# Nanobody mutations against Brevibacterium McjB

The target is the microcin J25-processing protein McjB C-terminal domain-containing protein from Brevibacterium.

Target sequence: MLIQLTVRVASIIQRRDSARLRELLTTIACRARPAAYEETNAIKEQVLTASPECRGNDACLTRSITIALLCRLRGRWPSWCVGVSLTPPFTAHAWVEAEDRVVEDILLVGDYRTFYKVEAGRSSRSAARP

Starting nanobody, numbered sequentially: QVQLQESGGGLVQSGGSLRLSCAASRNDVRFIIMGWYRQAPGNQRELVASILNPDLIYYVDSVKGRFTISRDIAENTVYLQMNSLNPEDTAVYYCKGETFEDVLFESYWGKGTQVTVSS

All structures and outcomes here are computed predictions, not experimental measurements.

## 1. D102T/L104N

D102T/L104N may render the binder less potent than the baseline, which is the starting nanobody. In CDR3, Thr102 lacks the backbone hydrogen bond from Asp102 to target Ser18. Asn104 trades leucine's packing against target Ser18 and Leu61 for a hydrogen bond to target Gln14, which apparently cannot offset the losses.

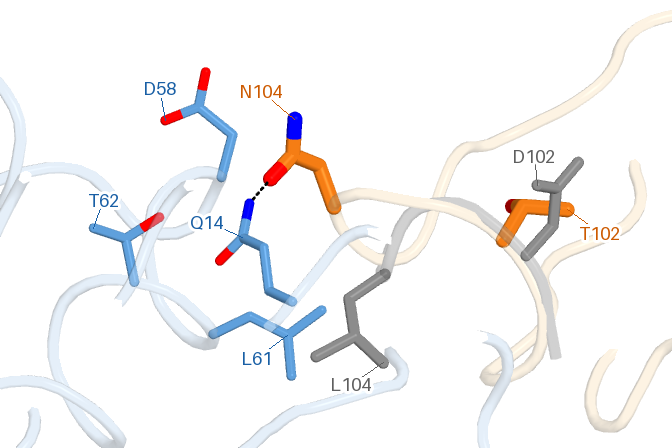
D102T/L104N near target Gln14 and Leu61, with the old binder overlaid on the new pose (old side chains gray, new ones orange, target residues blue). These views use one predicted model apiece and draw its polar contacts as dashes; the description keeps to bonds found in a majority of the models.

## 2. F100G/L104F

Adding F100G/L104F should make binding weaker. Binder Phe100 lies against target Val82, Gly83, Val84, Ala92 and Phe115, whereas glycine only grazes Val82. Phe104 makes glancing contacts, and both backbone hydrogen bonds to target Ser18 disappear. Removing a ring from a hydrophobic surface is a plausible cause, though neither mutation is tested alone.

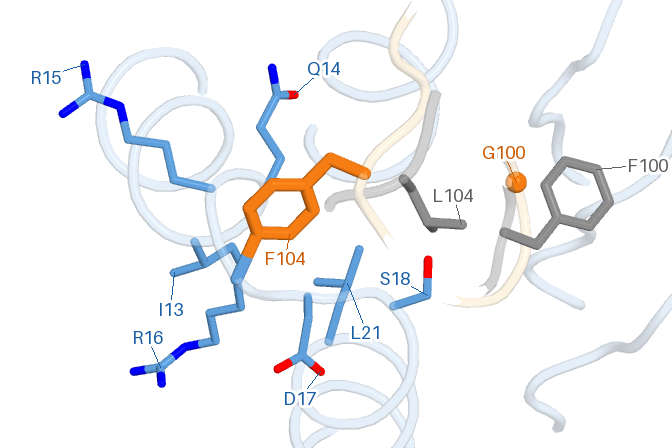
F100G/L104F with target residues Ile13 through Ser18 and Leu21.

## 3. I33F/L56Y

The I33F/L56Y variant is predicted to be inconsequential, and the baseline stays. In CDR1, Phe33 keeps isoleucine's contacts with target Val84, Phe90 and Thr91 and adds Ala92. In CDR2, Tyr56 adds target Leu86, but binder Tyr58 loses target Phe90, so gains and losses may cancel.

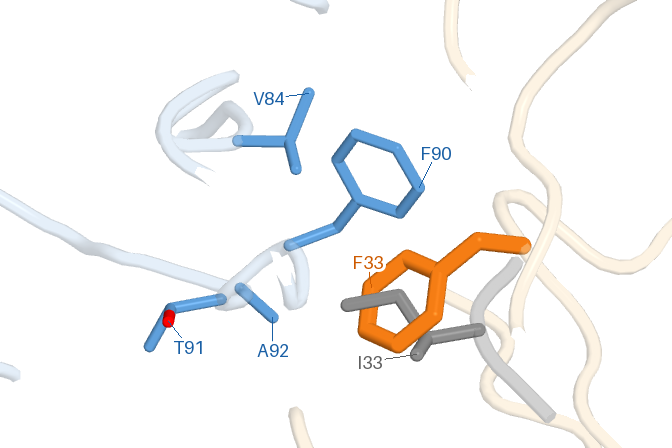
I33F beside target Val84, Phe90, Thr91 and Ala92.

## 4. L56N/L104Y

With L56N/L104Y, predicted affinity falls far below the baseline. Asn56 still meets target Phe90, but offers a polar amide in place of leucine. Tyr104 adds contacts with target Gln14 and Leu21, while binder Phe100 loses target Gly83 and its hydrogen bond to Ser18. Poorer hydrophobic matching or a displaced CDR3 could be responsible.

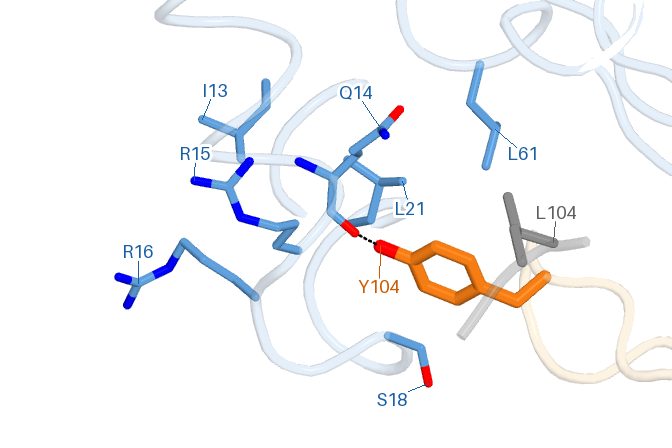
L104Y among target Gln14, Ser18, Leu21 and Leu61.

## 5. L56I/Y58L

L56I/Y58L is expected to weaken binding. Ile56 keeps target Phe90 and adds Leu86, and Leu58 touches the same target loop residues as tyrosine: Pro88, Pro89 and Phe90. The contacts do not explain the decline, although aromatic rings often stack well on prolines.

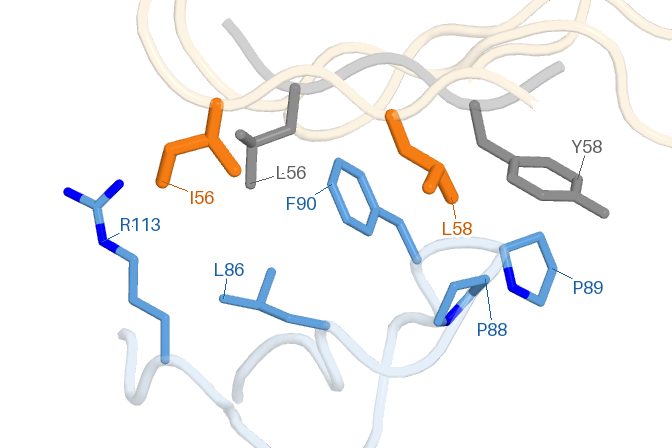
L56I/Y58L against target Leu86, Pro88, Pro89 and Phe90.

## 6. L52I

Upon L52I, the modelled complex forms about as readily, and the baseline is unchanged. Both isomers at this CDR2 position rest on target Val84 and Phe90, suggesting that the patch tolerates either branching pattern.

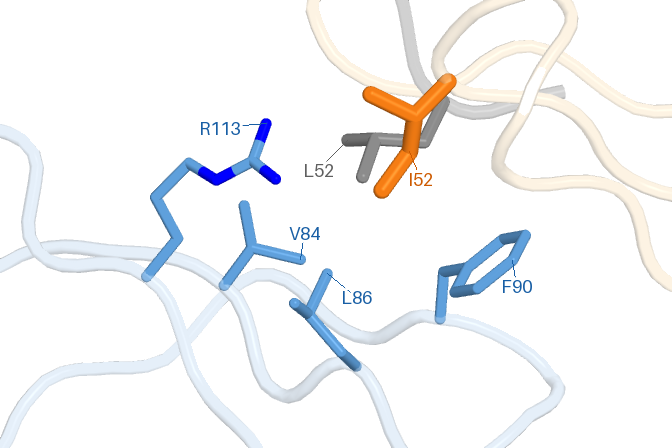
L52I near target Val84 and Phe90.

## 7. I33F

I33F alone may render the binder far less potent. Isoleucine fits against target Val84, Phe90 and Thr91, whereas the ring only brushes Pro89 and Phe90 and is probably too bulky here. The neutral result in variant 3 suggests that L56Y compensates for it.

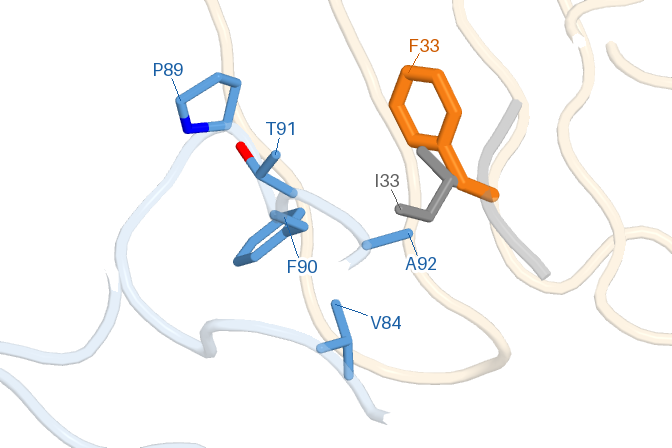
I33F with target Val84, Pro89, Phe90 and Thr91.

## 8. L52G/F105W

Adding L52G/F105W should make binding much weaker. In the baseline, CDR3 Phe105 nestles among target Cys60, Leu61, Val82, Ala92, His93 and Ala94. The variant cannot be placed reliably, so its contacts are unknown. Tryptophan may crowd that site, and Gly52 has no side chain to cover target Val84 and Phe90.

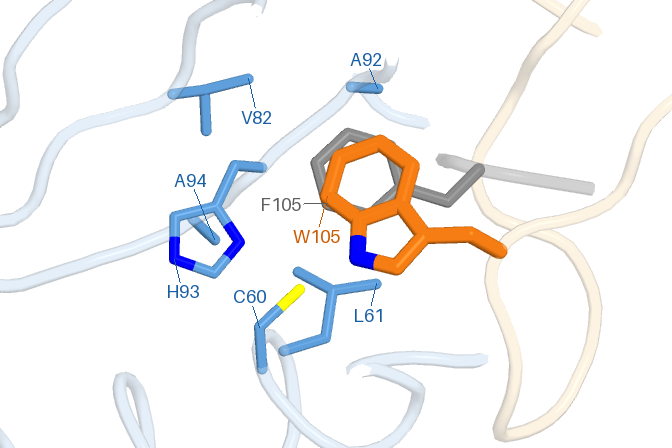
F105W with target Cys60, Leu61, Val82 and Ala92 through Ala94.

## 9. S50P

The computed verdict on S50P is strongly detrimental. CDR2 Ser50 hydrogen-bonds to the backbone of target Pro89, and the variant has no dependable binding geometry. Proline lacks the hydroxyl and may also distort the binder's strand.

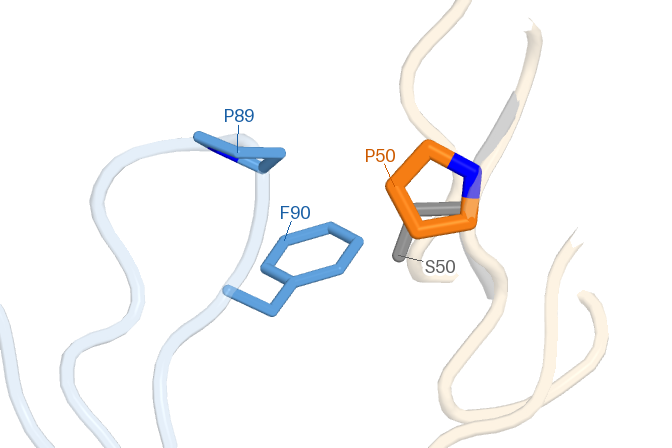
S50P near target Pro89 and Phe90, overlaid on the baseline pose.

## 10. F105Y

With F105Y, modelled affinity drops sharply. Of phenylalanine's target partners, tyrosine retains only Ala92, and binder residues 100 and 102 lose their backbone hydrogen bonds to target Ser18. The added hydroxyl seems to suit this largely nonpolar site poorly, unsettling the rest of CDR3.

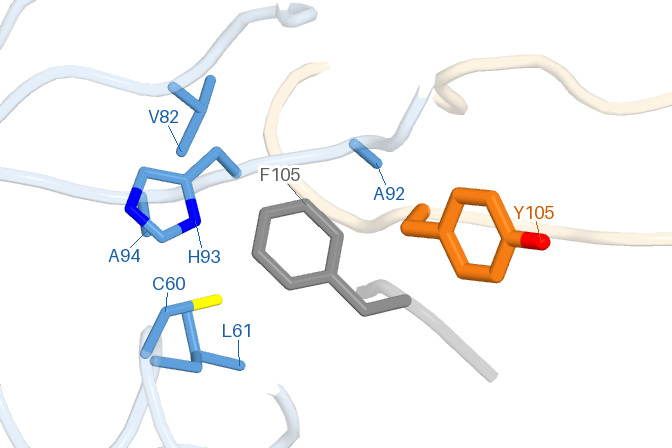
F105Y with target Cys60, Leu61, Val82 and Ala92.

## 11. I57V

I57V is expected to leave binding as is, and it is not retained. Either side chain at this CDR2 position only skims target Phe90, so removing one carbon probably costs little.

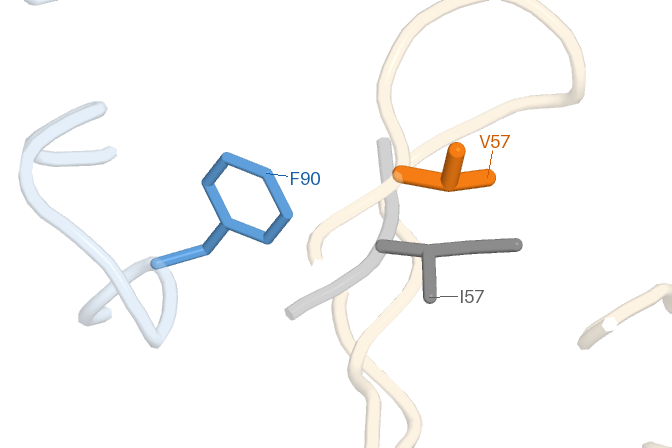
I57V near target Phe90.

## 12. V103E/F105S

Upon V103E/F105S, the complex is predicted to form far less readily. Its arrangement is uncertain. Binder Val103 originally touches target Arg15, but any attraction between that arginine and glutamate seems insufficient. Serine also removes the well-packed ring at binder position 105, a likely contributor.

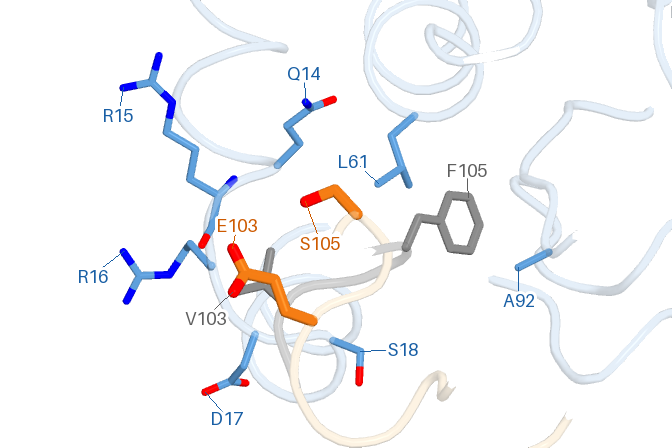
V103E/F105S with target Arg15, Ser18, Leu61 and Ala92.

## 13. V103I

V103I may render the binder more potent, and it becomes the baseline. Whereas valine touches target Arg15, isoleucine settles against target Leu21, Arg22, Trp80 and Tyr116, and its backbone hydrogen-bonds to Ser18. Binder Asp102 now packs against target Ser18, Ala19 and Arg22, while binder Phe100 gives up target Gly83, Ala92 and its Ser18 hydrogen bond. One extra carbon appears to favor a rearranged CDR3 that fills a hydrophobic site between helix and strands.

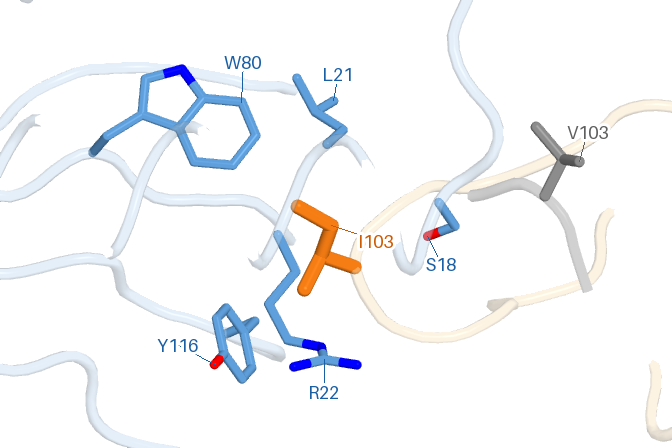
V103I among target Ser18, Leu21, Arg22, Trp80 and Tyr116, with the old binder overlaid on the new pose.

## 14. L52F/E106Y

Adding L52F/E106Y should make binding tighter, and both mutations are carried forward. In the V103I baseline, binder Leu52 packs only against target Phe90. Phenylalanine also reaches target Val84, Leu86, Arg113 and Phe115, although binder Ile33 loses Phe90. CDR3 Tyr106 lightly touches target Ser18, where glutamate has no consistent partner. Broader aromatic packing is a plausible explanation, but the two effects are not separated.

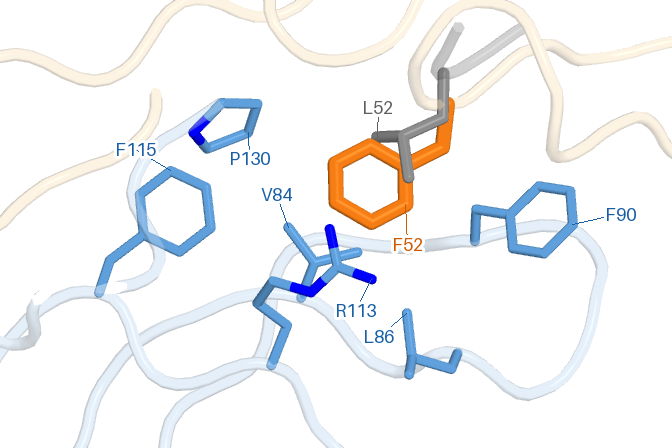
L52F against target Val84, Leu86, Phe90, Arg113 and Phe115.

## 15. I57Y/I103Q

The I57Y/I103Q variant is computed to be highly detrimental. No trustworthy pose emerges. Glutamine would bring a polar amide to the site lined by target Leu21, Trp80 and Tyr116, probably a poor exchange for isoleucine. Added bulk at the peripheral binder position 57 may also contribute.

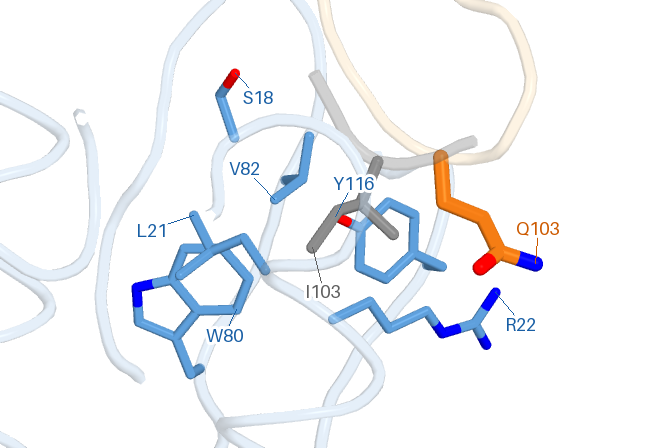
I103Q with target Leu21, Arg22, Trp80 and Tyr116.

## 16. P54K/I57T

With P54K/I57T, predicted affinity rises, and the pair joins the baseline. Neither proline nor lysine at CDR2 position 54 contacts the target consistently, and Thr57, like isoleucine, only grazes target Phe90. However, binder Ile33 regains target Phe90 and binder Leu56 gains target Leu86. The benefit may be indirect, through a small adjustment of CDR2.

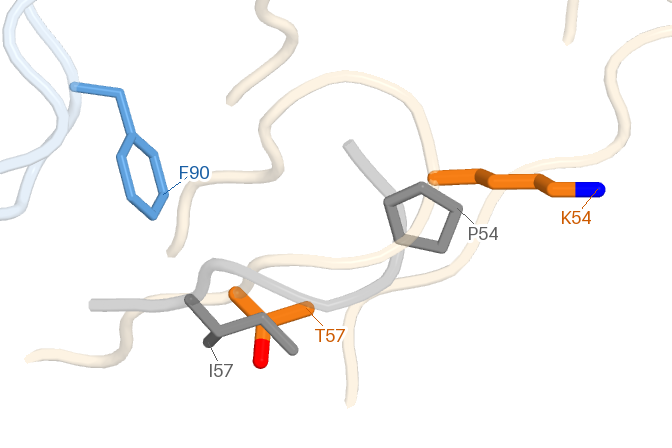
P54K/I57T with target Phe90.

## 17. I33L/I103F

I33L/I103F is expected to weaken binding greatly. The variant's position on the target is unresolved. Leucine alters the shape that fits against target Val84 and Phe90, and phenylalanine may overfill the site beside target Leu21 and Trp80. Either could account for the loss.

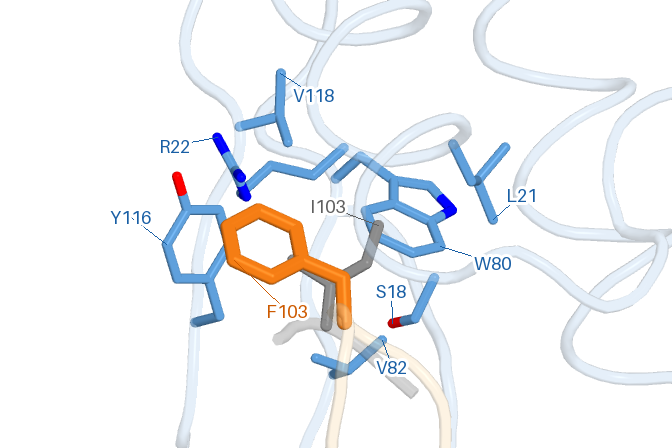
I103F near target Leu21, Arg22, Trp80 and Tyr116, overlaid on the baseline pose.

## 18. F52I/F105N

Upon F52I/F105N, the modelled complex forms far less readily. There is no reliable pose to inspect. Isoleucine probably cannot span the broad patch under binder Phe52, though it substitutes adequately for leucine in variant 6. Asparagine replaces binder Phe105, which in this baseline rests on target Gly83, Val84, Ala92 and Phe115. Both changes plausibly sacrifice hydrophobic packing.

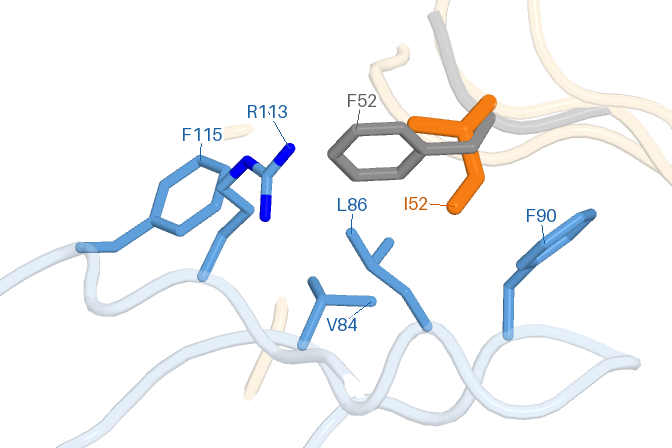
F52I near target Val84, Leu86, Phe90, Arg113 and Phe115, overlaid on the baseline pose.

## Final design and target preferences

The best design is variant 16, which carries L52F/P54K/I57T/V103I/E106Y. It has a confidently modelled interface and is predicted to bind far better than the starting nanobody.

Final sequence: QVQLQESGGGLVQSGGSLRLSCAASRNDVRFIIMGWYRQAPGNQRELVASIFNKDLTYYVDSVKGRFTISRDIAENTVYLQMNSLNPEDTAVYYCKGETFEDILFYSYWGKGTQVTVSS

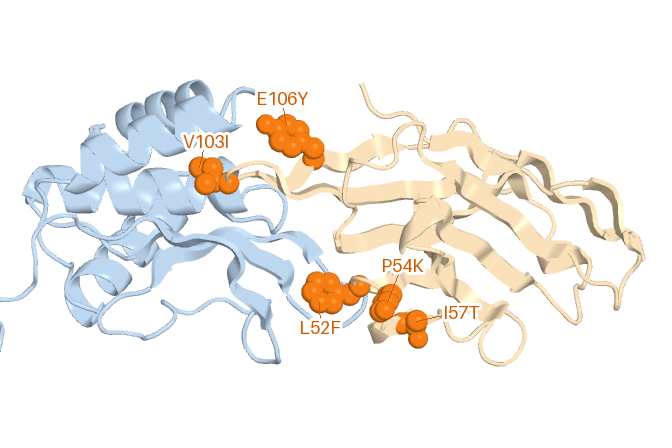
The final complex, with the target pale blue, the binder pale orange and side chains that differ from the start as orange spheres.

The predictions favor hydrophobic coverage of two neighboring target regions. At the strand and loop surface around target Val84, Leu86, Pro88 through Phe90 and Phe115, they favor a compact Ile33, an aromatic Phe52, and retention of Leu56 and Tyr58. The binder also needs a residue such as Ser50 to hydrogen-bond to the backbone of target Pro89. Binder positions 54 and 57 are peripheral and accept lysine and threonine together.

In CDR3, the predictions favor isoleucine at 103 against target Leu21, Arg22, Trp80 and Tyr116, with Phe100 and Phe105 on the adjoining strands and Leu104 beside target Leu21 and Leu61. Polar contacts complete the final model: the backbones of binder Glu101, Ile103 and Leu104 hydrogen-bond to target Ser18, and binder Asp102 forms a salt bridge with target Arg22.

The clearest changes to avoid, each tested alone, are proline at binder position 50, tyrosine at 105 and phenylalanine at 33. Paired mutations also argue, less directly, against glycine at 52 or 100, polar or bulkier residues at 103 and 104, and other replacements of Phe105.